The target is an RsaL-like HTH domain-containing protein from Aquitalea: MNNLQRRRELFRAGDYGLLRQLLGMSQAQFWSAIGVSQAAGSRYEASGFAPETITHALRLTHVENIDFRTVSADNIRTTA

The starting antibody Fv, numbered sequentially along each chain: VH: EVQLVESGGGLIQPGGSLRLSCVVSGFTVSKSAVSWIRQAPGKGLEWVSVIQRNGKIYYADSVKGRFTISRDSSQNTLYLQMNSLRAEDTAVYYCAREGYGLDAWGQGTLVTVSS VL: DIQMTQSPSPLSASVGDRVTITCQASQDVDTLLNWYQQKPGKAPKLLIHDASSLHAGVPSRFSGSGSGTDFTFTISSLQPEDIATYYCQQSYSTELTFGGGTKVEIK

Structure prediction before any mutation:
Amino acid sequence: MNNLQRRRELFRAGDYGLLRQLLGMSQAQFWSAIGVSQAAGSRYEASGFAPETITHALRLTHVENIDFRTVSADNIRTTA
Amino acid sequence: EVQLVESGGGLIQPGGSLRLSCVVSGFTVSKSAVSWIRQAPGKGLEWVSVIQRNGKIYYADSVKGRFTISRDSSQNTLYLQMNSLRAEDTAVYYCAREGYGLDAWGQGTLVTVSS
Amino acid sequence: DIQMTQSPSPLSASVGDRVTITCQASQDVDTLLNWYQQKPGKAPKLLIHDASSLHAGVPSRFSGSGSGTDFTFTISSLQPEDIATYYCQQSYSTELTFGGGTKVEIK
């Protein structure tokens, strides 16, 4: 199973802490990247539930690895 | 349908022990944060303990060293082992799942600690 | 731990009144503040999560607002079935704490 498939699997399952660990990020790094405080992020990891706007941001940023500074038709896919 | 059902409450003397069970359905106990919350007769709600998705466990100071939370994924059940019971532990004990807030609760089981 | 102070307690109001309950946290809890309704002999029921988000199936006369340390819960027009005790609860820390409760009665 490749890294992208694993990220998608963890995200769908609500395993946000495991997703973060797969990416090698601290809680502060992972959650601040989408504008969420460490405290709120800790709660979402503990429960596996997050508001819809936050899960959309998680998917775009940490699952699909979209870097908005480099997004174009040619690089919309993962650049691994 | 998410359901939580507590059992194991009863009358016990101070210093005694009880084991509470919470059988859950509609979700997997190991895939959620699940807490015990208690309410003394005529009083407010008090958080007791939680086991998180990652297996980390936390207790209220009032029960540390006396109570042990655990779960059994094969039976989809949460437990609370209560030792060295005191009169102030008398309460209805609820199990509750953390989703968006504590969004699913059981009906509660009464524990009475009295001479 | 984080202490939650509710007021008023108790509260008497007439059917149709606007009811306001406040909750003050001893430290900043962001918007990680929930509201519950409890009727005698029943388990609590989640009404509002994350300060202002209405839980599924909860009537729109219930609302919540606030952030940081000061939070407000409002029933826009009190109905007979709203007679209950209401609790705030912070989820900022792992060690959850509840307010003391506000019993709402019909005068």
């Amino acid at each position: 199973m490749n890294n992208l498939q694993r990220r998608r699997e963890l995200f769908r399952a609500g395993d946000y802490g495991l997703l973060r660990q797969l990416l090698g990020m601290s809680q502060a790094q992972f959650w601040s990247a989408i504008g969420v405080s460490q405290a709120a992020g800790s709660r979402y990891e503990a429960s596996g539930f997050a508001p819809e706007t936050i899960t959309h941001a998680l998917r775009l940023t940490h699952v699909e690895n979209i870097d908005f500074r480099t997004v174009s038709a040619d690089n919309i896919r993962t650049t691994a | 349908e998410v359901q939580l059902v507590e059992s194991g409450g009863g009358l016990i003397q101070p210093g005694g022990s009880l084991r509470l069970s919470c059988v859950v359905s509609g979700f997997t106990v190991s895939k959620s944060a699940v807490s015990w919350i208690r309410q003394a007769p005529g009083k407010g709600l008090e958080w007791v303990s939680v086991i998180q998705r990652n297996g980390k466990i936390y207790y209220a100071d009032s029960v540390k060293g006396r109570f042990t939370i655990s779960r059994d994924s094969s039976q989809n059940t949460l437990y609370l082992q209560m030792n060295s019971l005191r009169a102030e532990d008398t309460a209805v004990y609820y199990c509750a799942r953390e989703g968006y807030g504590l969004d699913a609760w059981g009906q509660g089981t009464l524990v009475t600690v009295s001479s | 731990d984080i202490q939650m102070t509710q007021s008023p307690s108790p509260l008497s109001a007439s059917v149709g009144d606007r009811v306001t309950i406040t909750c003050q946290a001893s430290q900043d809890v962001d918007t990680l503040l929930n509201w519950y309704q409890q009727k005698p002999g029943k388990a609590p029921k989640l009404l509002i999560h994350d300060a202002s988000s209405l839980h599924a199936g909860v009537p729109s006369r219930f609302s919540g607002s606030g952030s940081g340390t000061d939070f407000t819960f409002t029933i826009s027009s009190l109905q007979p079935e709203d007679i209950a005790t209401y609790y705030c609860q912070q989820s900022y820390s792992t060690e959850l704490t509840f307010g003391g409760g506000t019993k709402v009665e019909i005068k």

The site comprises the target's helical residues Ala13, Ala39, Ala40, Arg43 to Ser47 and Thr53, and its loop residues Gly14, Asp15, Ser37 and Gly48 to Pro51. All structures and binding outcomes here are computer predictions rather than measurements. Each variant is compared with the template, the best design so far.

## Light-chain Y92F

Y92F in CDR-L3 is predicted to be neutral, so the template stands. Phenylalanine rests against target Ala39 as tyrosine does, suggesting that the hydroxyl adds little. Light-chain Thr94 also loses its hydrogen bond to target Arg43, at no apparent cost.

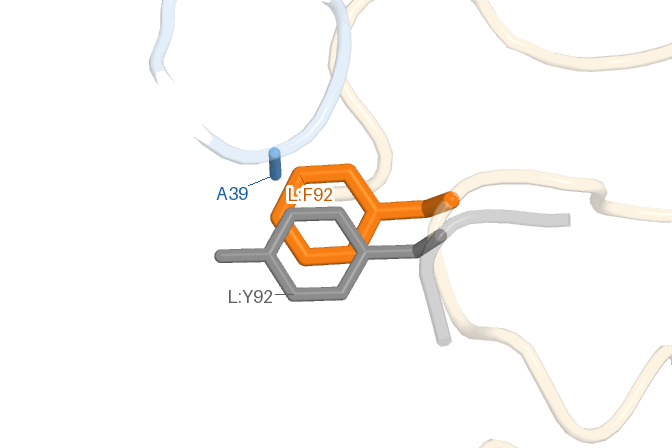
Light-chain Y92F beside target Ala39, with the old side chain gray, the new one orange and the target's residues blue. Dashes in these pictures mark polar contacts in a single prediction; a bond that most other predictions lack is treated as absent in the text.

## Light-chain L32G

With L32G in CDR-L1, predicted affinity falls. Leu32 lies against target Ala40, and glycine has no side chain to fill that space. The variant cannot be placed reliably, so lost packing is an inference.

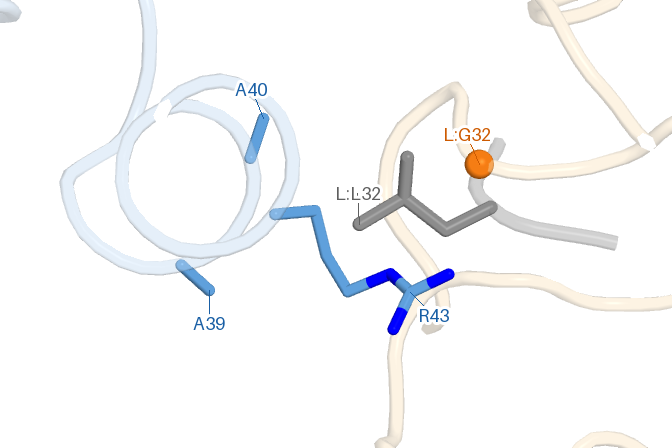
Light-chain L32G near target Ala39, Ala40 and Arg43.

## Light-chain S93D and L96V

Together, S93D and L96V are predicted to be harmless, but are not adopted. Both original CDR-L3 residues only graze target Arg43, which may explain the tolerance. The new contacts are uncertain.

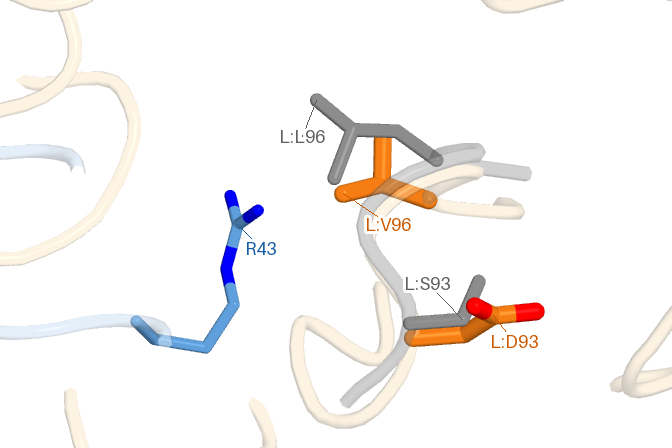
Light-chain S93D and L96V near target Arg43.

## Heavy-chain E98R and light-chain L96F

E98R with L96F is predicted to be deleterious. Heavy-chain Glu98, in CDR-H3, forms a salt bridge with target Arg43 and touches target Ser47. An arginine could repel Arg43, but with no dependable pose, the bulkier light-chain Phe96 remains a suspect too.

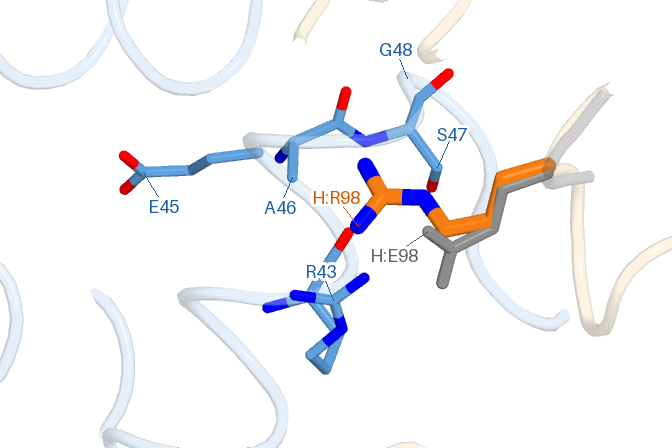
Heavy-chain E98R, overlaid on the template's pose, near target Arg43 and Glu45 to Gly48.

## Light-chain D30L and L96V

Predicted affinity drops with D30L and L96V. Asp30, in CDR-L1, hydrogen-bonds to target Ser37, which a leucine side chain cannot do. Since L96V was tolerated in another pair, D30L is the likelier cause, though the binding mode is unresolved.

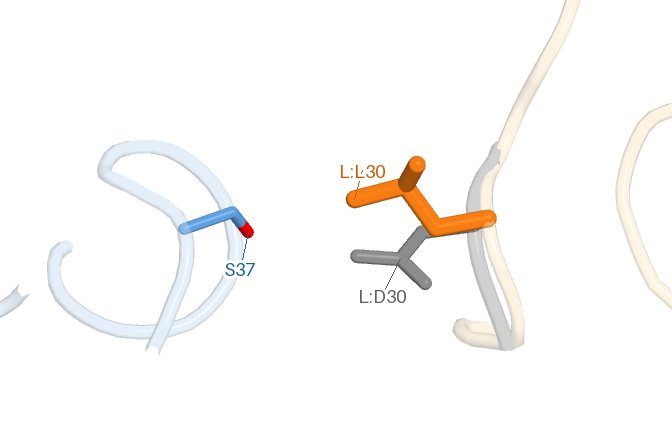
Light-chain D30L, overlaid on the template's pose, beside target Ser37.

## Light-chain Y92E and S93T

The pair Y92E and S93T is predicted to be harmful. Glutamate replaces the ring against target Ala39 with a charge, plausibly a poor partner for a methyl group. Ser93 only brushes target Arg43, but the effects cannot be separated, and the new geometry is unclear.

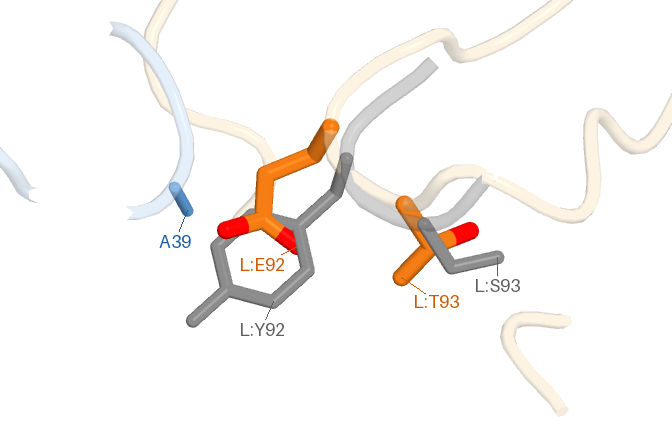
Light-chain Y92E and S93T near target Ala39.

## Heavy-chain E98A and light-chain S93D

Combining E98A with S93D lowers predicted affinity, and no reliable pose emerges. Alanine gives up both the charge and the reach of heavy-chain Glu98 toward target Arg43 and Ser47. The earlier tolerance of S93D points to E98A, without showing which property matters.

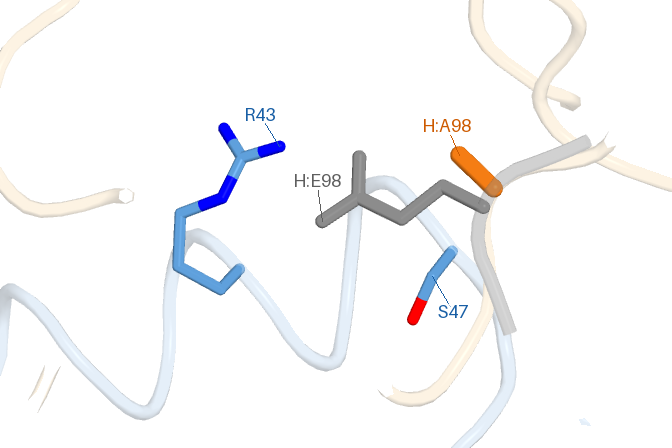
Heavy-chain E98A, overlaid on the template's pose, near target Arg43 and Ser47.

## Heavy-chain K31H and R53L

K31H plus R53L is predicted to be deleterious. Lys31, in CDR-H1, hardly reaches target Ser47. Arg53, in CDR-H2, forms a salt bridge with target Asp15 and hydrogen-bonds to the backbones of target Ala13 and Ala46. Leucine could keep only the main-chain bond to Ala46, making R53L the more plausible cause, although the variant's placement is uncertain.

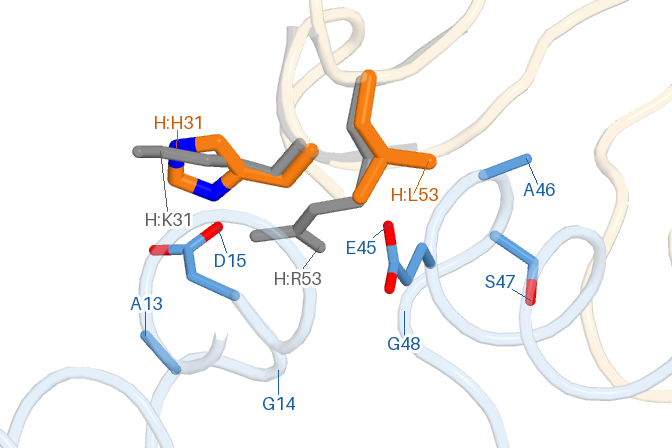
Heavy-chain K31H and R53L, overlaid on the template's pose, near target Ala13 to Asp15 and Glu45 to Gly48.

## Heavy-chain Y100W and light-chain T94Y

With Y100W and T94Y, predicted affinity declines. Heavy-chain Tyr100 lies along target Phe49, Ala50 and Pro51 and hydrogen-bonds to the Ala50 backbone, while light-chain Thr94 bonds to target Arg43. Either larger replacement might crowd the interface, but no trustworthy pose is available to tell.

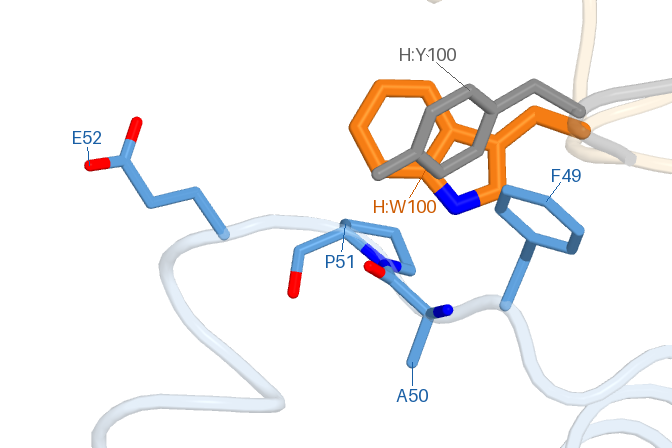
Heavy-chain Y100W beside target Phe49 to Glu52.

## Heavy-chain Q52D and light-chain S53F

Q52D with S53F is predicted to be beneficial, and this variant becomes the template. Heavy-chain Asp52 keeps glutamine's contact with target Ala46. In CDR-L2, light-chain Ser53 has no consistent partner, whereas phenylalanine meets target Pro51. Aromatic rings sit well against proline, a plausible source of the gain, though neither mutation is tested alone.

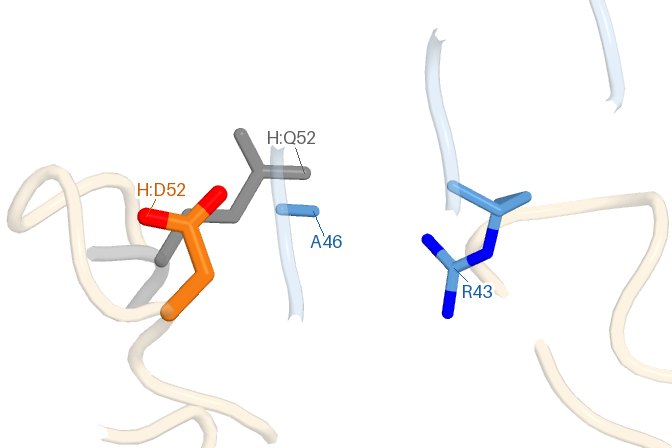
Heavy-chain Q52D near target Arg43 and Ala46.

## Heavy-chain E98L and light-chain D50I

Predicted affinity falls sharply with E98L and D50I. Heavy-chain Glu98, facing target Arg43 and Ser47, and light-chain Asp50, against target Pro51, both become branched hydrocarbons. Lost polar interactions or poor shape could be responsible; the complex is too uncertain to say.

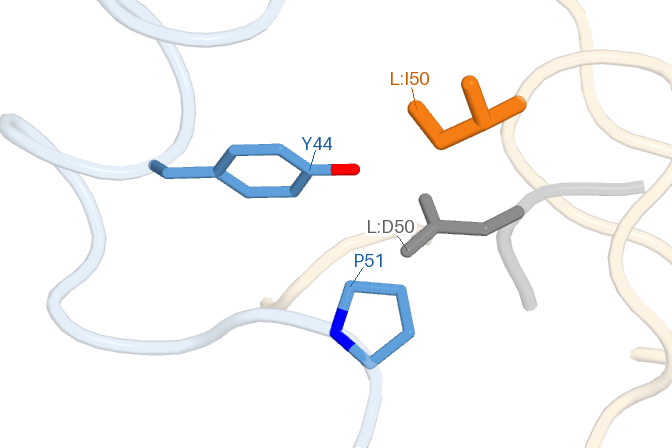
Light-chain D50I near target Tyr44 and Pro51.

## Heavy-chain E98F

E98F alone is predicted to be strongly beneficial and enters the template. Phenylalanine keeps the contact with target Ser47 but gives up the salt bridge to target Arg43, so that bridge appears dispensable. The contacts do not explain so large a gain. Perhaps a broad, flat ring fills this space better than glutamate or the arginine, alanine and leucine tried in pairs.

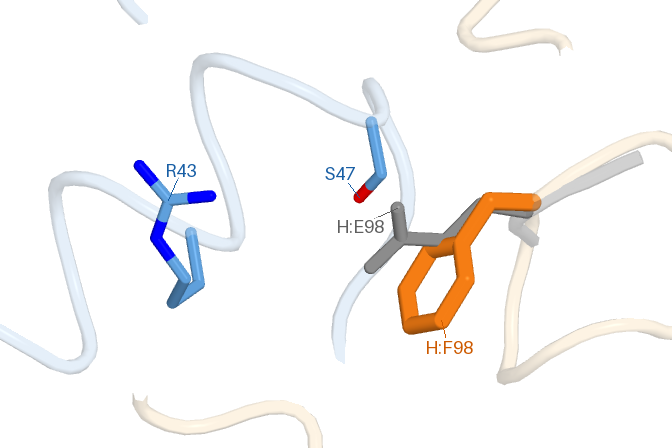
Heavy-chain E98F beside target Arg43 and Ser47.

## Heavy-chain R97Y and light-chain S91D

Predicted affinity rises with R97Y and S91D, and both are carried forward. Heavy-chain Tyr97 settles against target Phe49, which arginine only skims. Light-chain Ser91 makes marginal contact with target Arg43 in the template, whereas aspartate lies against it and forms a salt bridge. Heavy-chain Phe98 now also contacts Arg43, and heavy-chain Gly99 gains backbone hydrogen bonds to target Arg43 and Ser47. Either mutation, or both, could drive the gain.

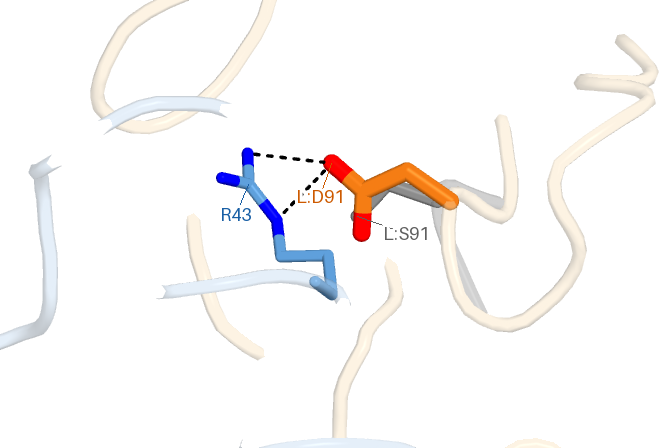
Light-chain S91D beside target Arg43.

## Light-chain D30E and L96W

D30E and L96W together are predicted to be helpful, and join the template. Glu30 keeps the hydrogen bond to target Ser37, and neither leucine nor tryptophan at 96 holds a stable target contact. Light-chain His49 loses touch with target Pro51, and light-chain Phe53 with target Thr53. These contacts leave the improvement unexplained.

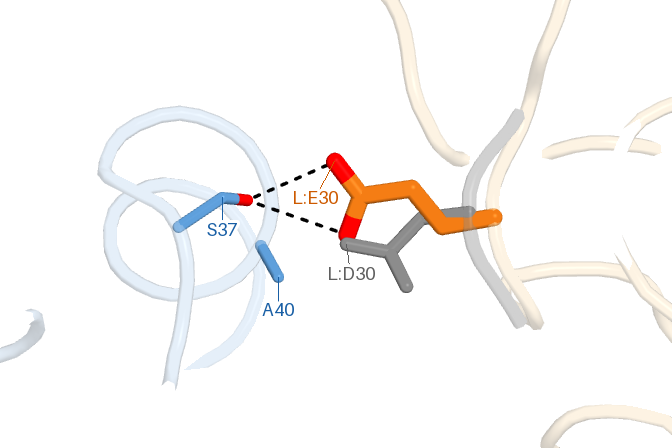
Light-chain D30E near target Ser37 and Ala40.

## Heavy-chain F98N and light-chain E30Y

F98N with E30Y is predicted to be severely deleterious. Asparagine removes the heavy-chain ring from target Arg43 and Ser47, while tyrosine replaces the light-chain carboxylate bonded to target Ser37. Both losses are plausible causes, and the variant has no well-defined pose.

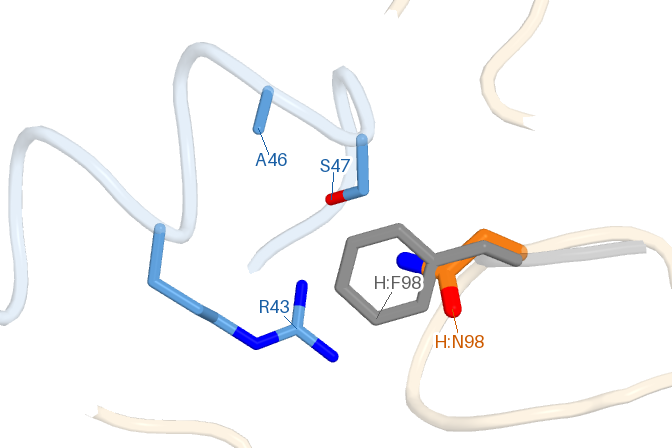
Heavy-chain F98N, overlaid on the template's pose, near target Arg43, Ala46 and Ser47.

## Light-chain L32Y

With L32Y, predicted affinity falls steeply. Leu32 by now nestles among target Ala40, Arg43 and Tyr44. Tyrosine's position is uncertain, but it is probably too large. Since glycine also fared worse, this spot seems to need a medium-sized side chain.

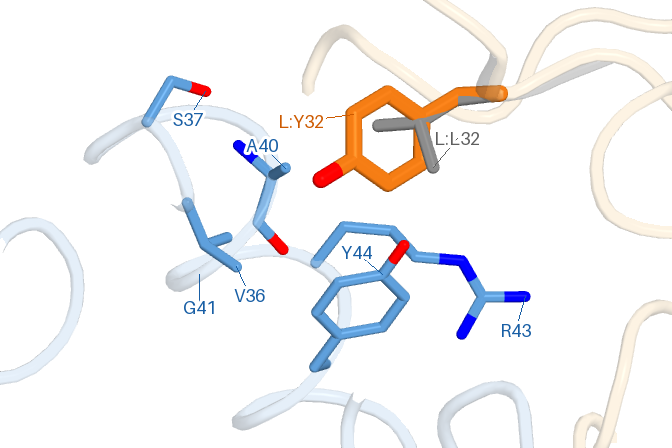
Light-chain L32Y, overlaid on the template's pose, near target Ser37, Ala40, Arg43 and Tyr44.

## What the predictions favor

The best design carries heavy-chain Q52D, R97Y and E98F and light-chain D30E, S53F, S91D and L96W. Its interface is modelled with confidence, and its predicted binding is far better than at the start.

Its sequence is: VH: EVQLVESGGGLIQPGGSLRLSCVVSGFTVSKSAVSWIRQAPGKGLEWVSVIDRNGKIYYADSVKGRFTISRDSSQNTLYLQMNSLRAEDTAVYYCAYFGYGLDAWGQGTLVTVSS VL: DIQMTQSPSPLSASVGDRVTITCQASQDVETLLNWYQQKPGKAPKLLIHDASFLHAGVPSRFSGSGSGTDFTFTISSLQPEDIATYYCQQDYSTEWTFGGGTKVEIK

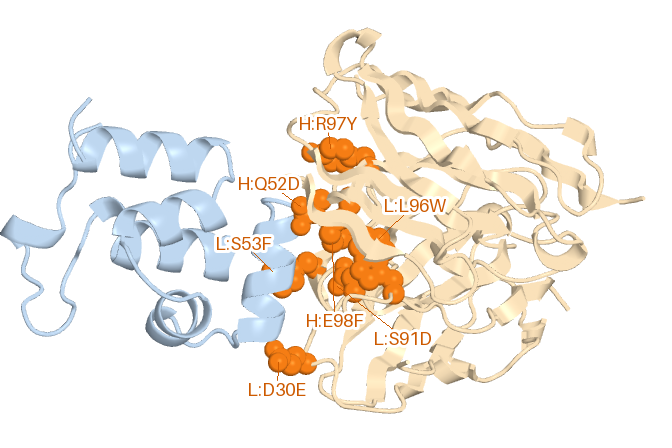
The final complex, with the target pale blue, the binder pale orange and side chains that differ from the start as orange spheres.

Around target Arg43, the predictions favor phenylalanine at heavy-chain 98, the clearest single gain, with aspartate at light-chain 91 and backbone hydrogen bonds from heavy-chain Gly99 and Tyr100. They favor aromatic rings along target Phe49 to Pro51, from heavy-chain Tyr97 and Tyr100 and light-chain Phe53, and another at light-chain 92 against target Ala39. Light-chain 32 is best left as leucine.

The favored polar partners are heavy-chain Arg53 for target Asp15, a carboxylate at light-chain 30 for target Ser37, and light-chain Asp50, which hydrogen-bonds to target Tyr44 in the final model.

The predictions argue against glycine or tyrosine at light-chain 32. On the weaker evidence of paired mutations, they also discourage stripping those polar partners, placing glutamate at light-chain 92, enlarging heavy-chain Tyr100, or putting arginine, alanine, leucine or asparagine at heavy-chain 98.